Recognition of a cotton cystatin domain by a helical minibinder

The target was a cystatin domain-containing protein from cotton (Gossypium), possibly represented here by a single domain.

Target sequence: MGKDALIEGWTSIKNIKDPHVTEITEFAVDEHNTQLKGSLKLEEVVKGETQVISGINYKLVLQAKDGTADNSYEAVVWEKAWLKFRKLTSFTLVKG

Starting sequence of the 87-residue minibinder: SVEEELFRELERLRRRGGFTAEDRAAFKRVMARRLGREGSEVEQEAVADTLERAFQAGSDSSLRRFAALFDEEERRFLIRVLREVLQ

Backbone model:
Amino acid sequence: MGKDALIEGWTSIKNIKDPHVTEITEFAVDEHNTQLKGSLKLEEVVKGETQVISGINYKLVLQAKDGTADNSYEAVVWEKAWLKFRKLTSFTLVKG
Amino acid sequence: SVEEELFRELERLRRRGGFTAEDRAAFKRVMARRLGREGSEVEQEAVADTLERAFQAGSDSSLRRFAALFDEEERRFLIRVLREVLQ
């Protein structure tokens, strides 16, 4: 029995290179930069999960450059694609 | 209600034998066609995976919880997709 037996649970993204995953991740970084007047530069999406509930929540682990430092972050984005709606709901530094 | 209507389509699929690999492929194909340029494979996979989990439990409760995950516009869209899959 899998760990994601719950209907509303999180499911791993099979193709982390999917162009839409990149697009959502870029949105998260851009929104974070705008809200905090930061200058993070996305380097890579490491892994991610989706949760379907009135749209799709994406939970993404990404690497971004903060000046000369490479840091890992976790972002959560809620998207309703057919409404062209996206909202950054969480963006946190992941301790290595 | 639209939520109940969606549940009834899910029930029909269950009576036919559940959500098979062939059903999953058809569901994704129909969904992709109807969404056009606004759809994506990751979105199709997310919804299909969620539906597959609902059928793993297979109970009325699990199928109703699936139907409850969506707003009414999403439910209407899914009803159209499922009807095409069911013919």

The target site combined hydrophobic residues on strands (Val52, Ile56) and helices (Ile7, Trp82) with charged groups, including Glu8, Lys14, Asp18 and Lys80. All structures were modelled, so every effect on binding described here is a prediction, not a measurement. Mutations were made in the binder, and each variant was built from and compared with the reference, the best design up to that point.

1. Leu69 to Ala, in helix 4, was predicted to weaken binding. The leucine had rested against target Glu8 and Ile53 while its backbone hydrogen-bonded to that of target Ser54. The variant could not be placed reliably on the target. Since alanine can form the same backbone bond, the loss of side-chain packing was the likelier cause.

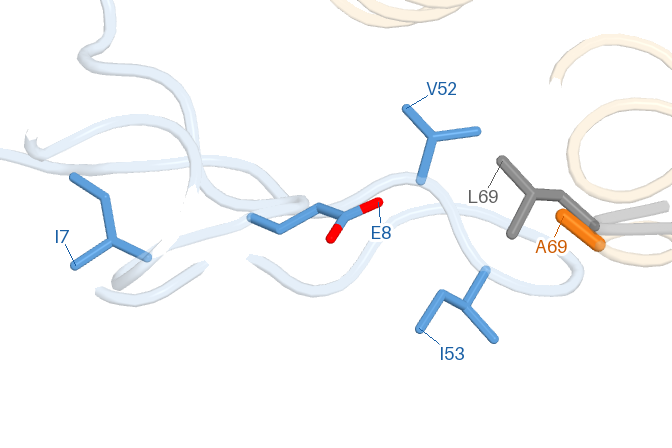
Leu69 to Ala, with the old side chain in gray, the new one in orange, and target Ile7, Glu8, Val52 and Ile53 in blue. The close-ups each come from a single predicted structure, whose polar contacts are dashed; only those that persist from model to model count as bonds in the text.

2. Val42 to Ala, in helix 3, reduced predicted binding. Valine had nestled among target Ile13, Asp18, His20, Val21 and Tyr58, with a backbone hydrogen bond to that aspartate. No dependable complex emerged with alanine, whose methyl group was probably too small to cover this patch.

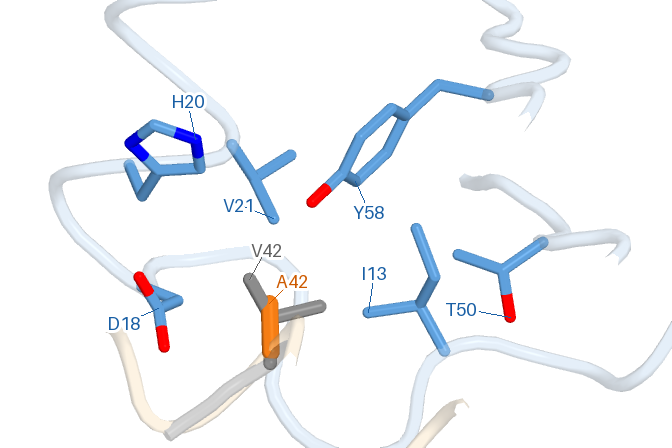
Val42 to Ala beside target Ile13, Asp18, His20, Val21 and Tyr58.

3. Glu38 to Asn left predicted binding about the same. The glutamate, in a loop, had no persistent partner, and the neutral asparagine only grazed target Lys84. The mutation was not retained.

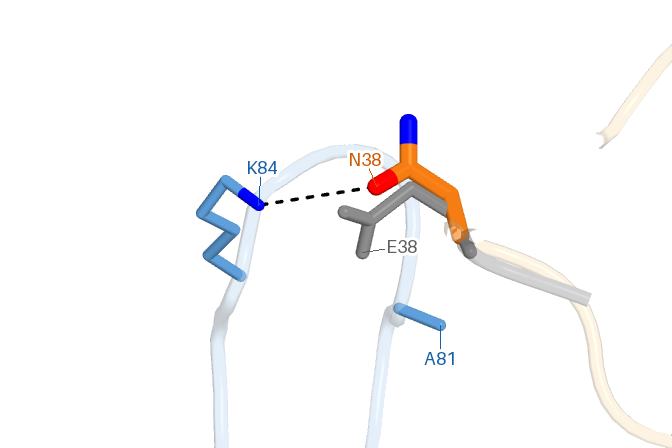
Glu38 to Asn near target Ala81 and Lys84.

4. With Lys28 to Met, in helix 2, the modelled interaction became weaker. Lysine had made no lasting contact with the target, yet exchanging its charge for a hydrophobic side chain left the binding mode uncertain. The contacts did not explain this result.

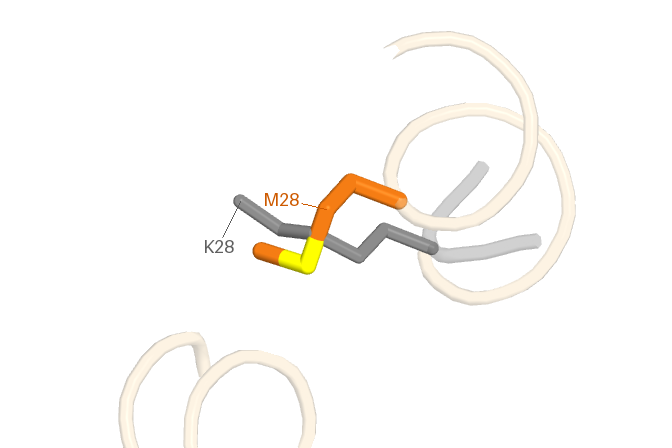
Lys28 to Met, with no target residue near enough to be shown.

5. Arg37 to Lys and Ala46 to Thr together weakened predicted binding. The loop arginine had no regular partner, whereas Ala46, in helix 3, lay against target Thr50. The variant lacked a well-defined position on the target. A branched threonine may have crowded the space that alanine occupied, but neither mutation was tested alone.

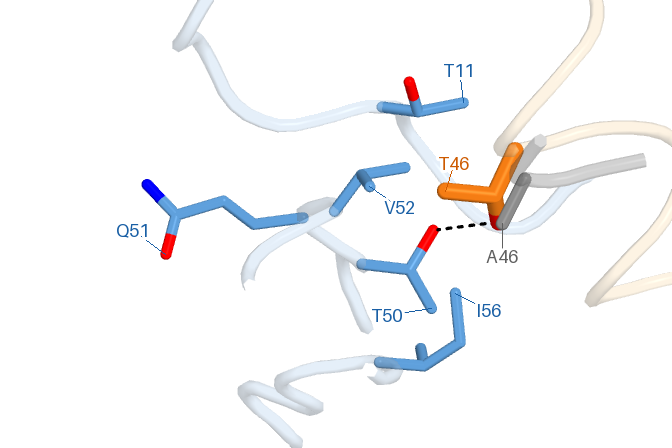
Ala46 to Thr facing target Thr50, Val52 and Ile56.

6. Val2 to Ala made no appreciable difference to predicted binding. Neither side chain engaged the target from this position in helix 1, so trimming it removed no interface packing. The starting design remained the reference.

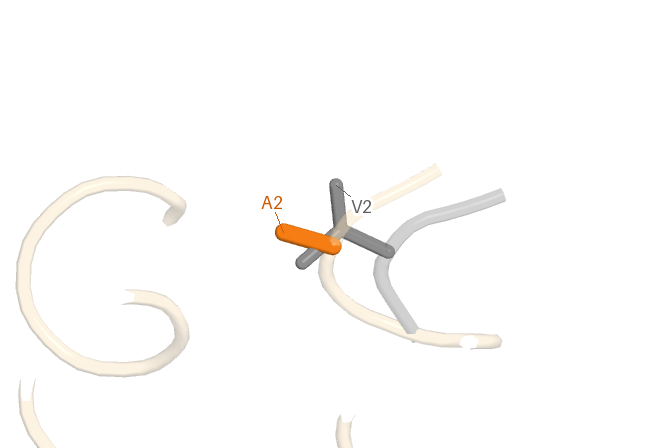
Val2 to Ala, with no target residue close enough to draw.

7. Asp49 to Pro, combined with Asp71 to His, was predicted to weaken binding. Asp49, in helix 3, had touched target Thr11, and Asp71, in a loop, had formed a salt bridge with target Lys80. Proline tends to disrupt helices and histidine lacks a negative charge, so either could explain why no convincing complex was found.

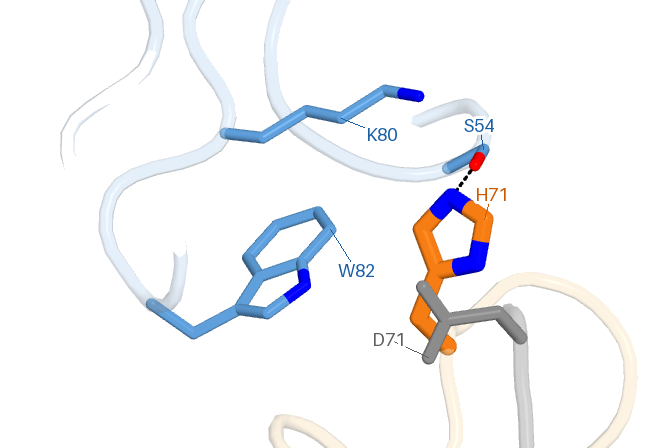
Asp71 to His near target Ser54, Lys80 and Trp82.

8. Lys28 to Glu improved predicted binding, and this variant became the reference. Like lysine, the glutamate made no sustained target contact. Elsewhere, binder Ser40 and the backbone of binder Glu41 gained hydrogen bonds to target Asp18, and binder Glu43 came against target His20. Because methionine at position 28 had been unfavorable, simply removing the positive charge seemed insufficient. The negative charge may have acted indirectly, through electrostatics or the arrangement of the binder's helices.

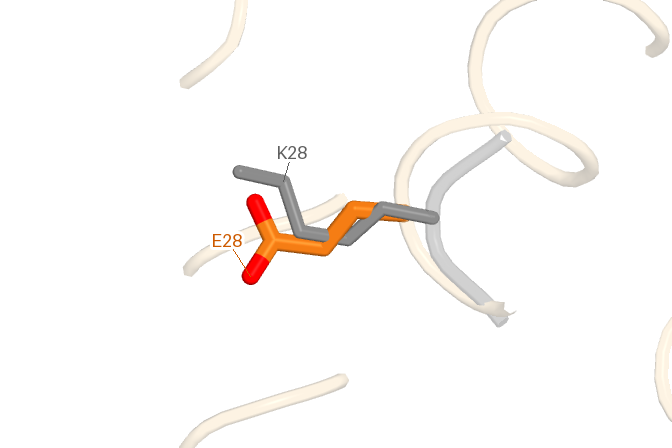
Lys28 to Glu, with no target residue within drawing distance.

9. Asp71 to Leu greatly reduced predicted binding. Leucine is similar in shape to aspartate but cannot form its salt bridge with target Lys80, and the binder's placement became unreliable. Together with the earlier histidine variant, this suggested that the loop needed a negative charge here.

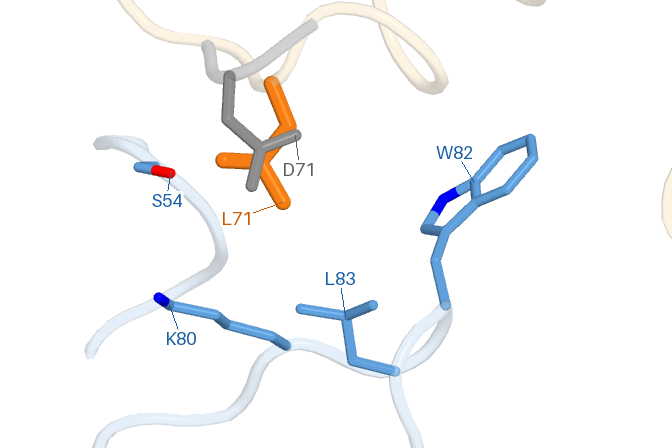
Asp71 to Leu beside target Ser54, Lys80, Trp82 and Leu83.

10. Arg24 to Gly, in helix 2, made the modelled interaction much weaker. The arginine had been close to the like charge of target Lys14, so its removal might have relieved repulsion, yet no clear binding mode remained. The contacts offered no explanation, although flexible glycine may have destabilized the helix.

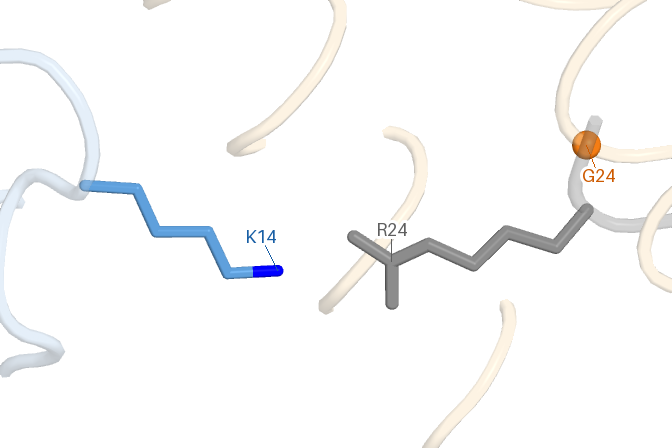
Arg24 to Gly near target Lys14.

11. With Leu35 to Asp and Arg53 to Lys, predicted binding was far weaker. Leu35, in helix 2, had leaned on target Trp82. Arg53, in helix 3, had lain along target Leu6 and Ile7, hydrogen-bonding to their backbone and to target Thr11. The variant could not be positioned with confidence. Aspartate brought charge to a hydrophobic contact, and lysine lacks arginine's broad array of hydrogen-bond donors, so either change could have been responsible.

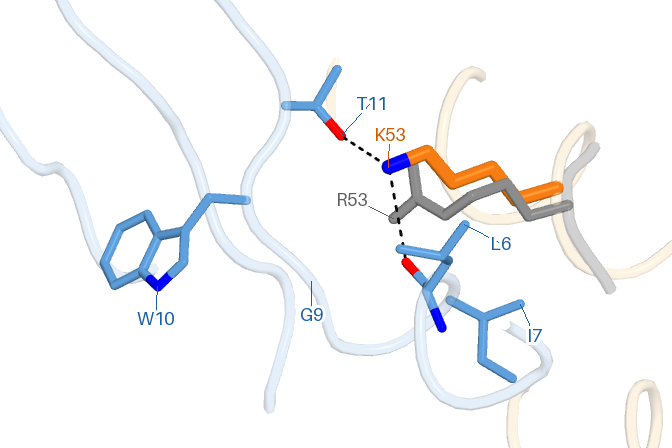
Arg53 to Lys alongside target Leu6, Ile7 and Thr11.

12. Phe70 to Tyr was predicted to weaken binding sharply. Both rings met target Val52 from this loop position, so the contacts alone did not account for the loss. One possibility was that the added hydroxyl was poorly accommodated in nonpolar surroundings.

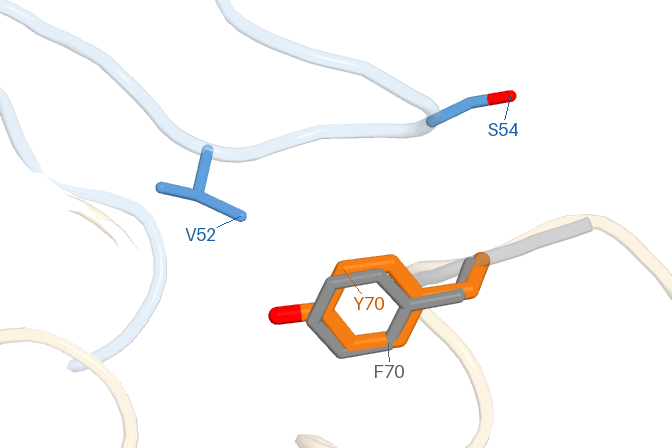
Phe70 to Tyr beside target Val52 and Ser54.

13. Arg37 to Glu caused a large drop in predicted binding. In the reference this loop arginine only brushed target His20 and Ala81, but the charge reversal left no trustworthy bound arrangement. Such faint contacts hardly explained the effect. Another carboxylate may have been unfavorable near the binder's own Glu38, Glu41 and Glu43.

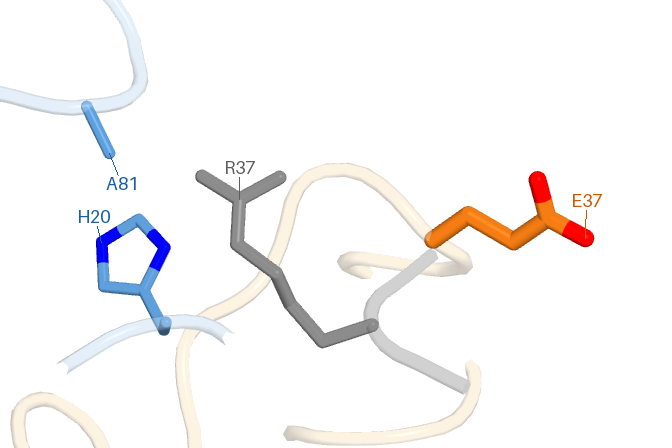
Arg37 to Glu, superimposed on the earlier design's pose, near target His20 and Ala81.

14. Glu43 to Tyr, in helix 3, made predicted binding much stronger and was carried forward. Glutamate had contacted target His20 and Ile56 while sitting near the like charge of target Glu79. Tyrosine kept the isoleucine contact, probably offering it a better nonpolar surface while removing the repulsion. The surrounding interface also shifted: binder Glu45 gained a salt bridge with target Lys14, and binder Ser40 settled against target His20. Binder Ser40 and Glu41 lost their hydrogen bonds to target Asp18, leaving that glutamate near a like charge, and binder Leu35 parted from target Trp82.

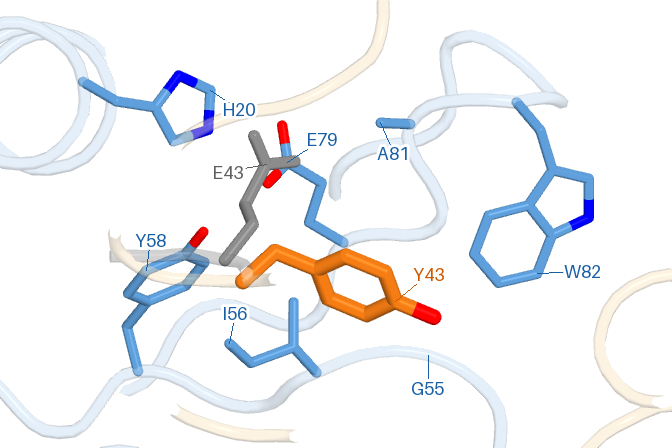
Glu43 to Tyr among target His20, Ile56, Glu79 and Trp82.

15. Val42 to Tyr and Ala57 to Asn, both in helix 3, greatly weakened predicted binding. Valine had by now contacted only target Asp18, whereas tyrosine also reached target Ile13, Val21, Thr50 and Tyr58. Position 57, previously free, lightly touched target Lys3, and binder Tyr43 gained contact with target Gly55. Wider contact thus did not mean a better fit. The ring at position 42 may have been too bulky, though its effect was not isolated.

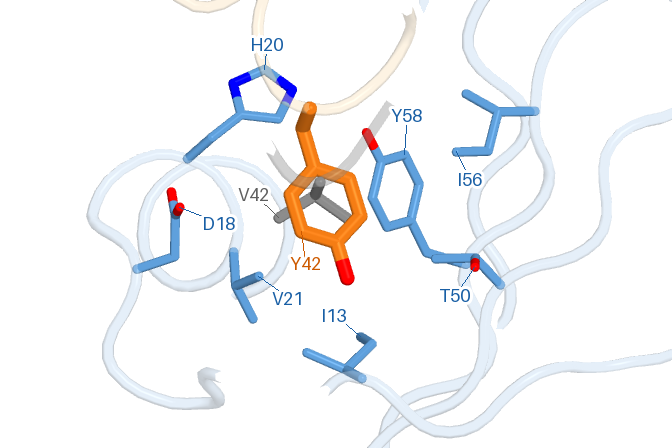
Val42 to Tyr among target Ile13, Asp18, Val21, Thr50 and Tyr58.

16. After Gln56 to Glu, predicted binding was essentially unchanged. Neither the amide nor the carboxylate at this helix 3 position held a contact with the target, and the mutation was not kept.

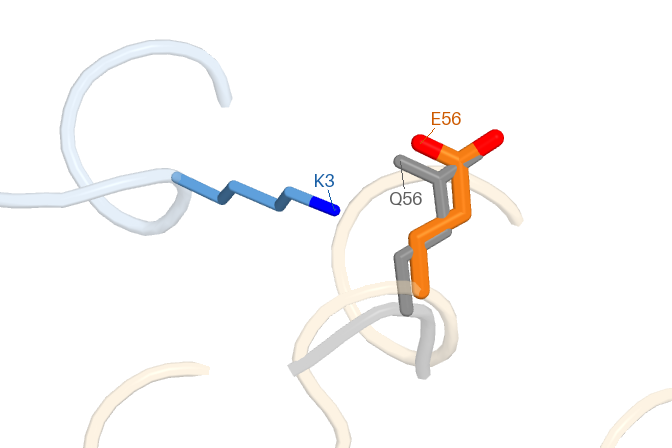
Gln56 to Glu near target Lys3.

17. Tyr43 to Met left the modelled interaction far weaker. Methionine still met target Ile56 and also reached target Ala81. Binder Val42 regained target Ile13 and His20, along with its backbone hydrogen bond to target Asp18, but binder Val47 and Arg65 lost their packing against target Val52 and Ile7, respectively. Since methionine is also uncharged, tyrosine probably did more than relieve repulsion, perhaps seating the helix with its rigid ring.

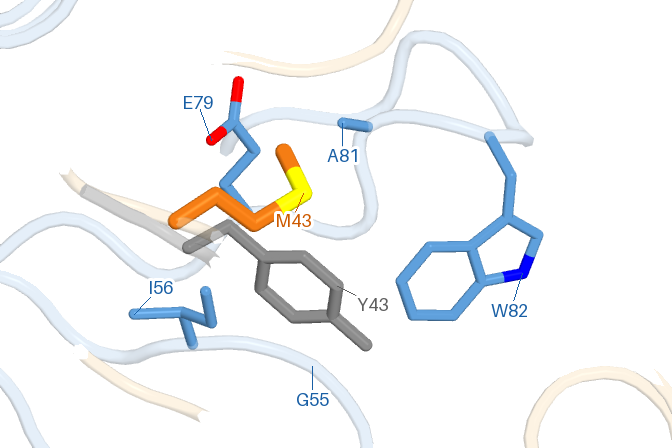
Tyr43 to Met beside target Ile56, Glu79, Ala81 and Trp82.

18. Arg53 to Trp, paired with Ser62 to Phe, severely reduced predicted binding. Tryptophan could not be expected to reproduce arginine's hydrogen bonds to target Thr11 and the backbone of target Leu6 and Ile7. Phenylalanine added bulk in helix 4, where serine had only skimmed target Ile7. The complex became poorly defined, and either mutation may have contributed.

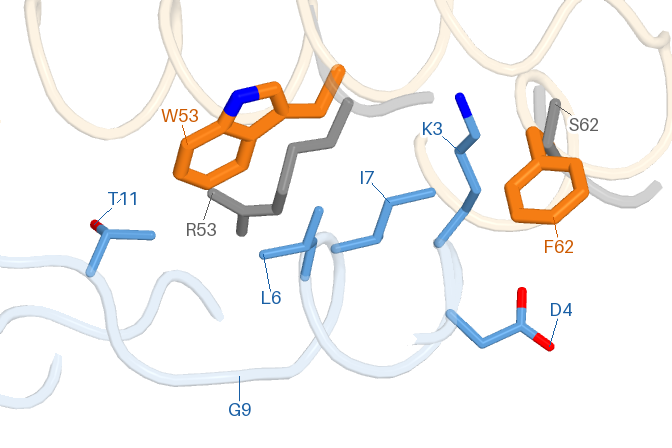
Arg53 to Trp and Ser62 to Phe near target Asp4, Leu6, Ile7 and Thr11.

19. Val30 to Thr, together with Glu38 to Asn, was predicted to strengthen binding, and both were retained. Position 30, in helix 2, had no steady partner before or after. Glu38 had made only glancing contact with target Ala81 and Trp82, whereas asparagine rested against the tryptophan. A neutral amide may suit that aromatic surface better than a carboxylate. However, Glu38 to Asn alone had made little difference in the starting design, so the gain could not be assigned to either mutation.

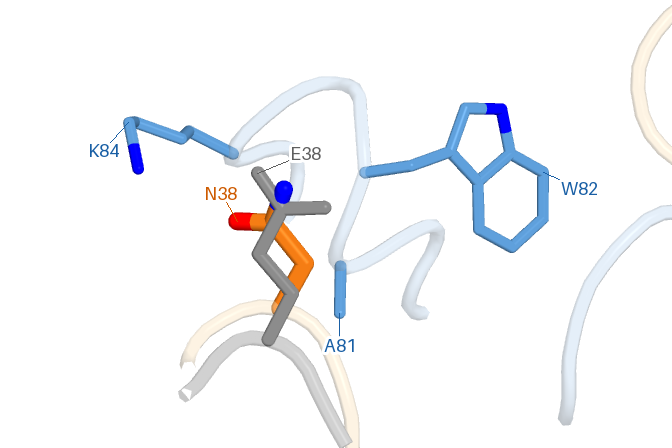
Glu38 to Asn beside target Ala81, Trp82 and Lys84.

The best design was variant 19, which carried Lys28 to Glu, Val30 to Thr, Glu38 to Asn and Glu43 to Tyr. Its interface was modelled with confidence, and its predicted binding was far stronger than that of the starting design.

Final sequence: SVEEELFRELERLRRRGGFTAEDRAAFERTMARRLGRNGSEVYQEAVADTLERAFQAGSDSSLRRFAALFDEEERRFLIRVLREVLQ

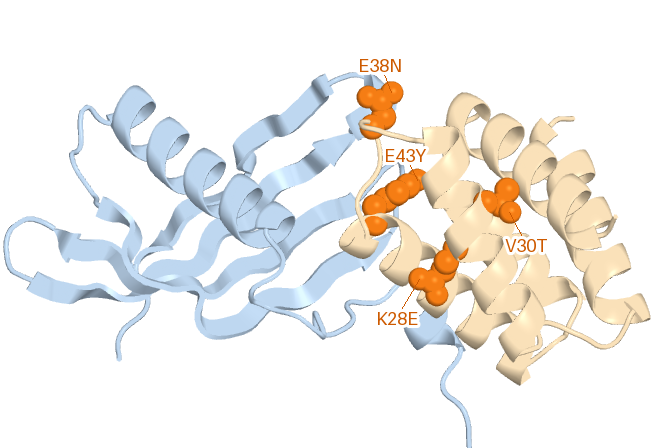
The final complex, with the target in pale blue, the binder in pale orange, and side chains that differ from the start as orange spheres.

For this target, the predictions favored a binder with closely fitted nonpolar contacts. Tyrosine at position 43, against target Ile56, gave the largest gain and outperformed both an acid and a flexible hydrophobic chain. The models also preferred a compact valine at 42 beside target Asp18, a leucine-sized side chain at 69 against target Glu8, and phenylalanine at 70 on target Val52.

Around this packing, the predictions favored matched polar groups, most clearly aspartate at 71 opposite target Lys80. Arginine at 53, bonding to the target backbone, and asparagine at 38, against target Trp82, also appeared useful, although the supporting variants carried paired mutations. Outside the main contacts, glutamate at 28 and arginines at 24 and 37 were preferred to the alternatives tried.

The predictions argued against shrinking binder residues 42 or 69, adding a hydroxyl at 70, removing the charge at 71, or placing helix-disrupting residues in helices 2 and 3. Less certainly, they also disfavored extra bulk at 42, 46 and 62.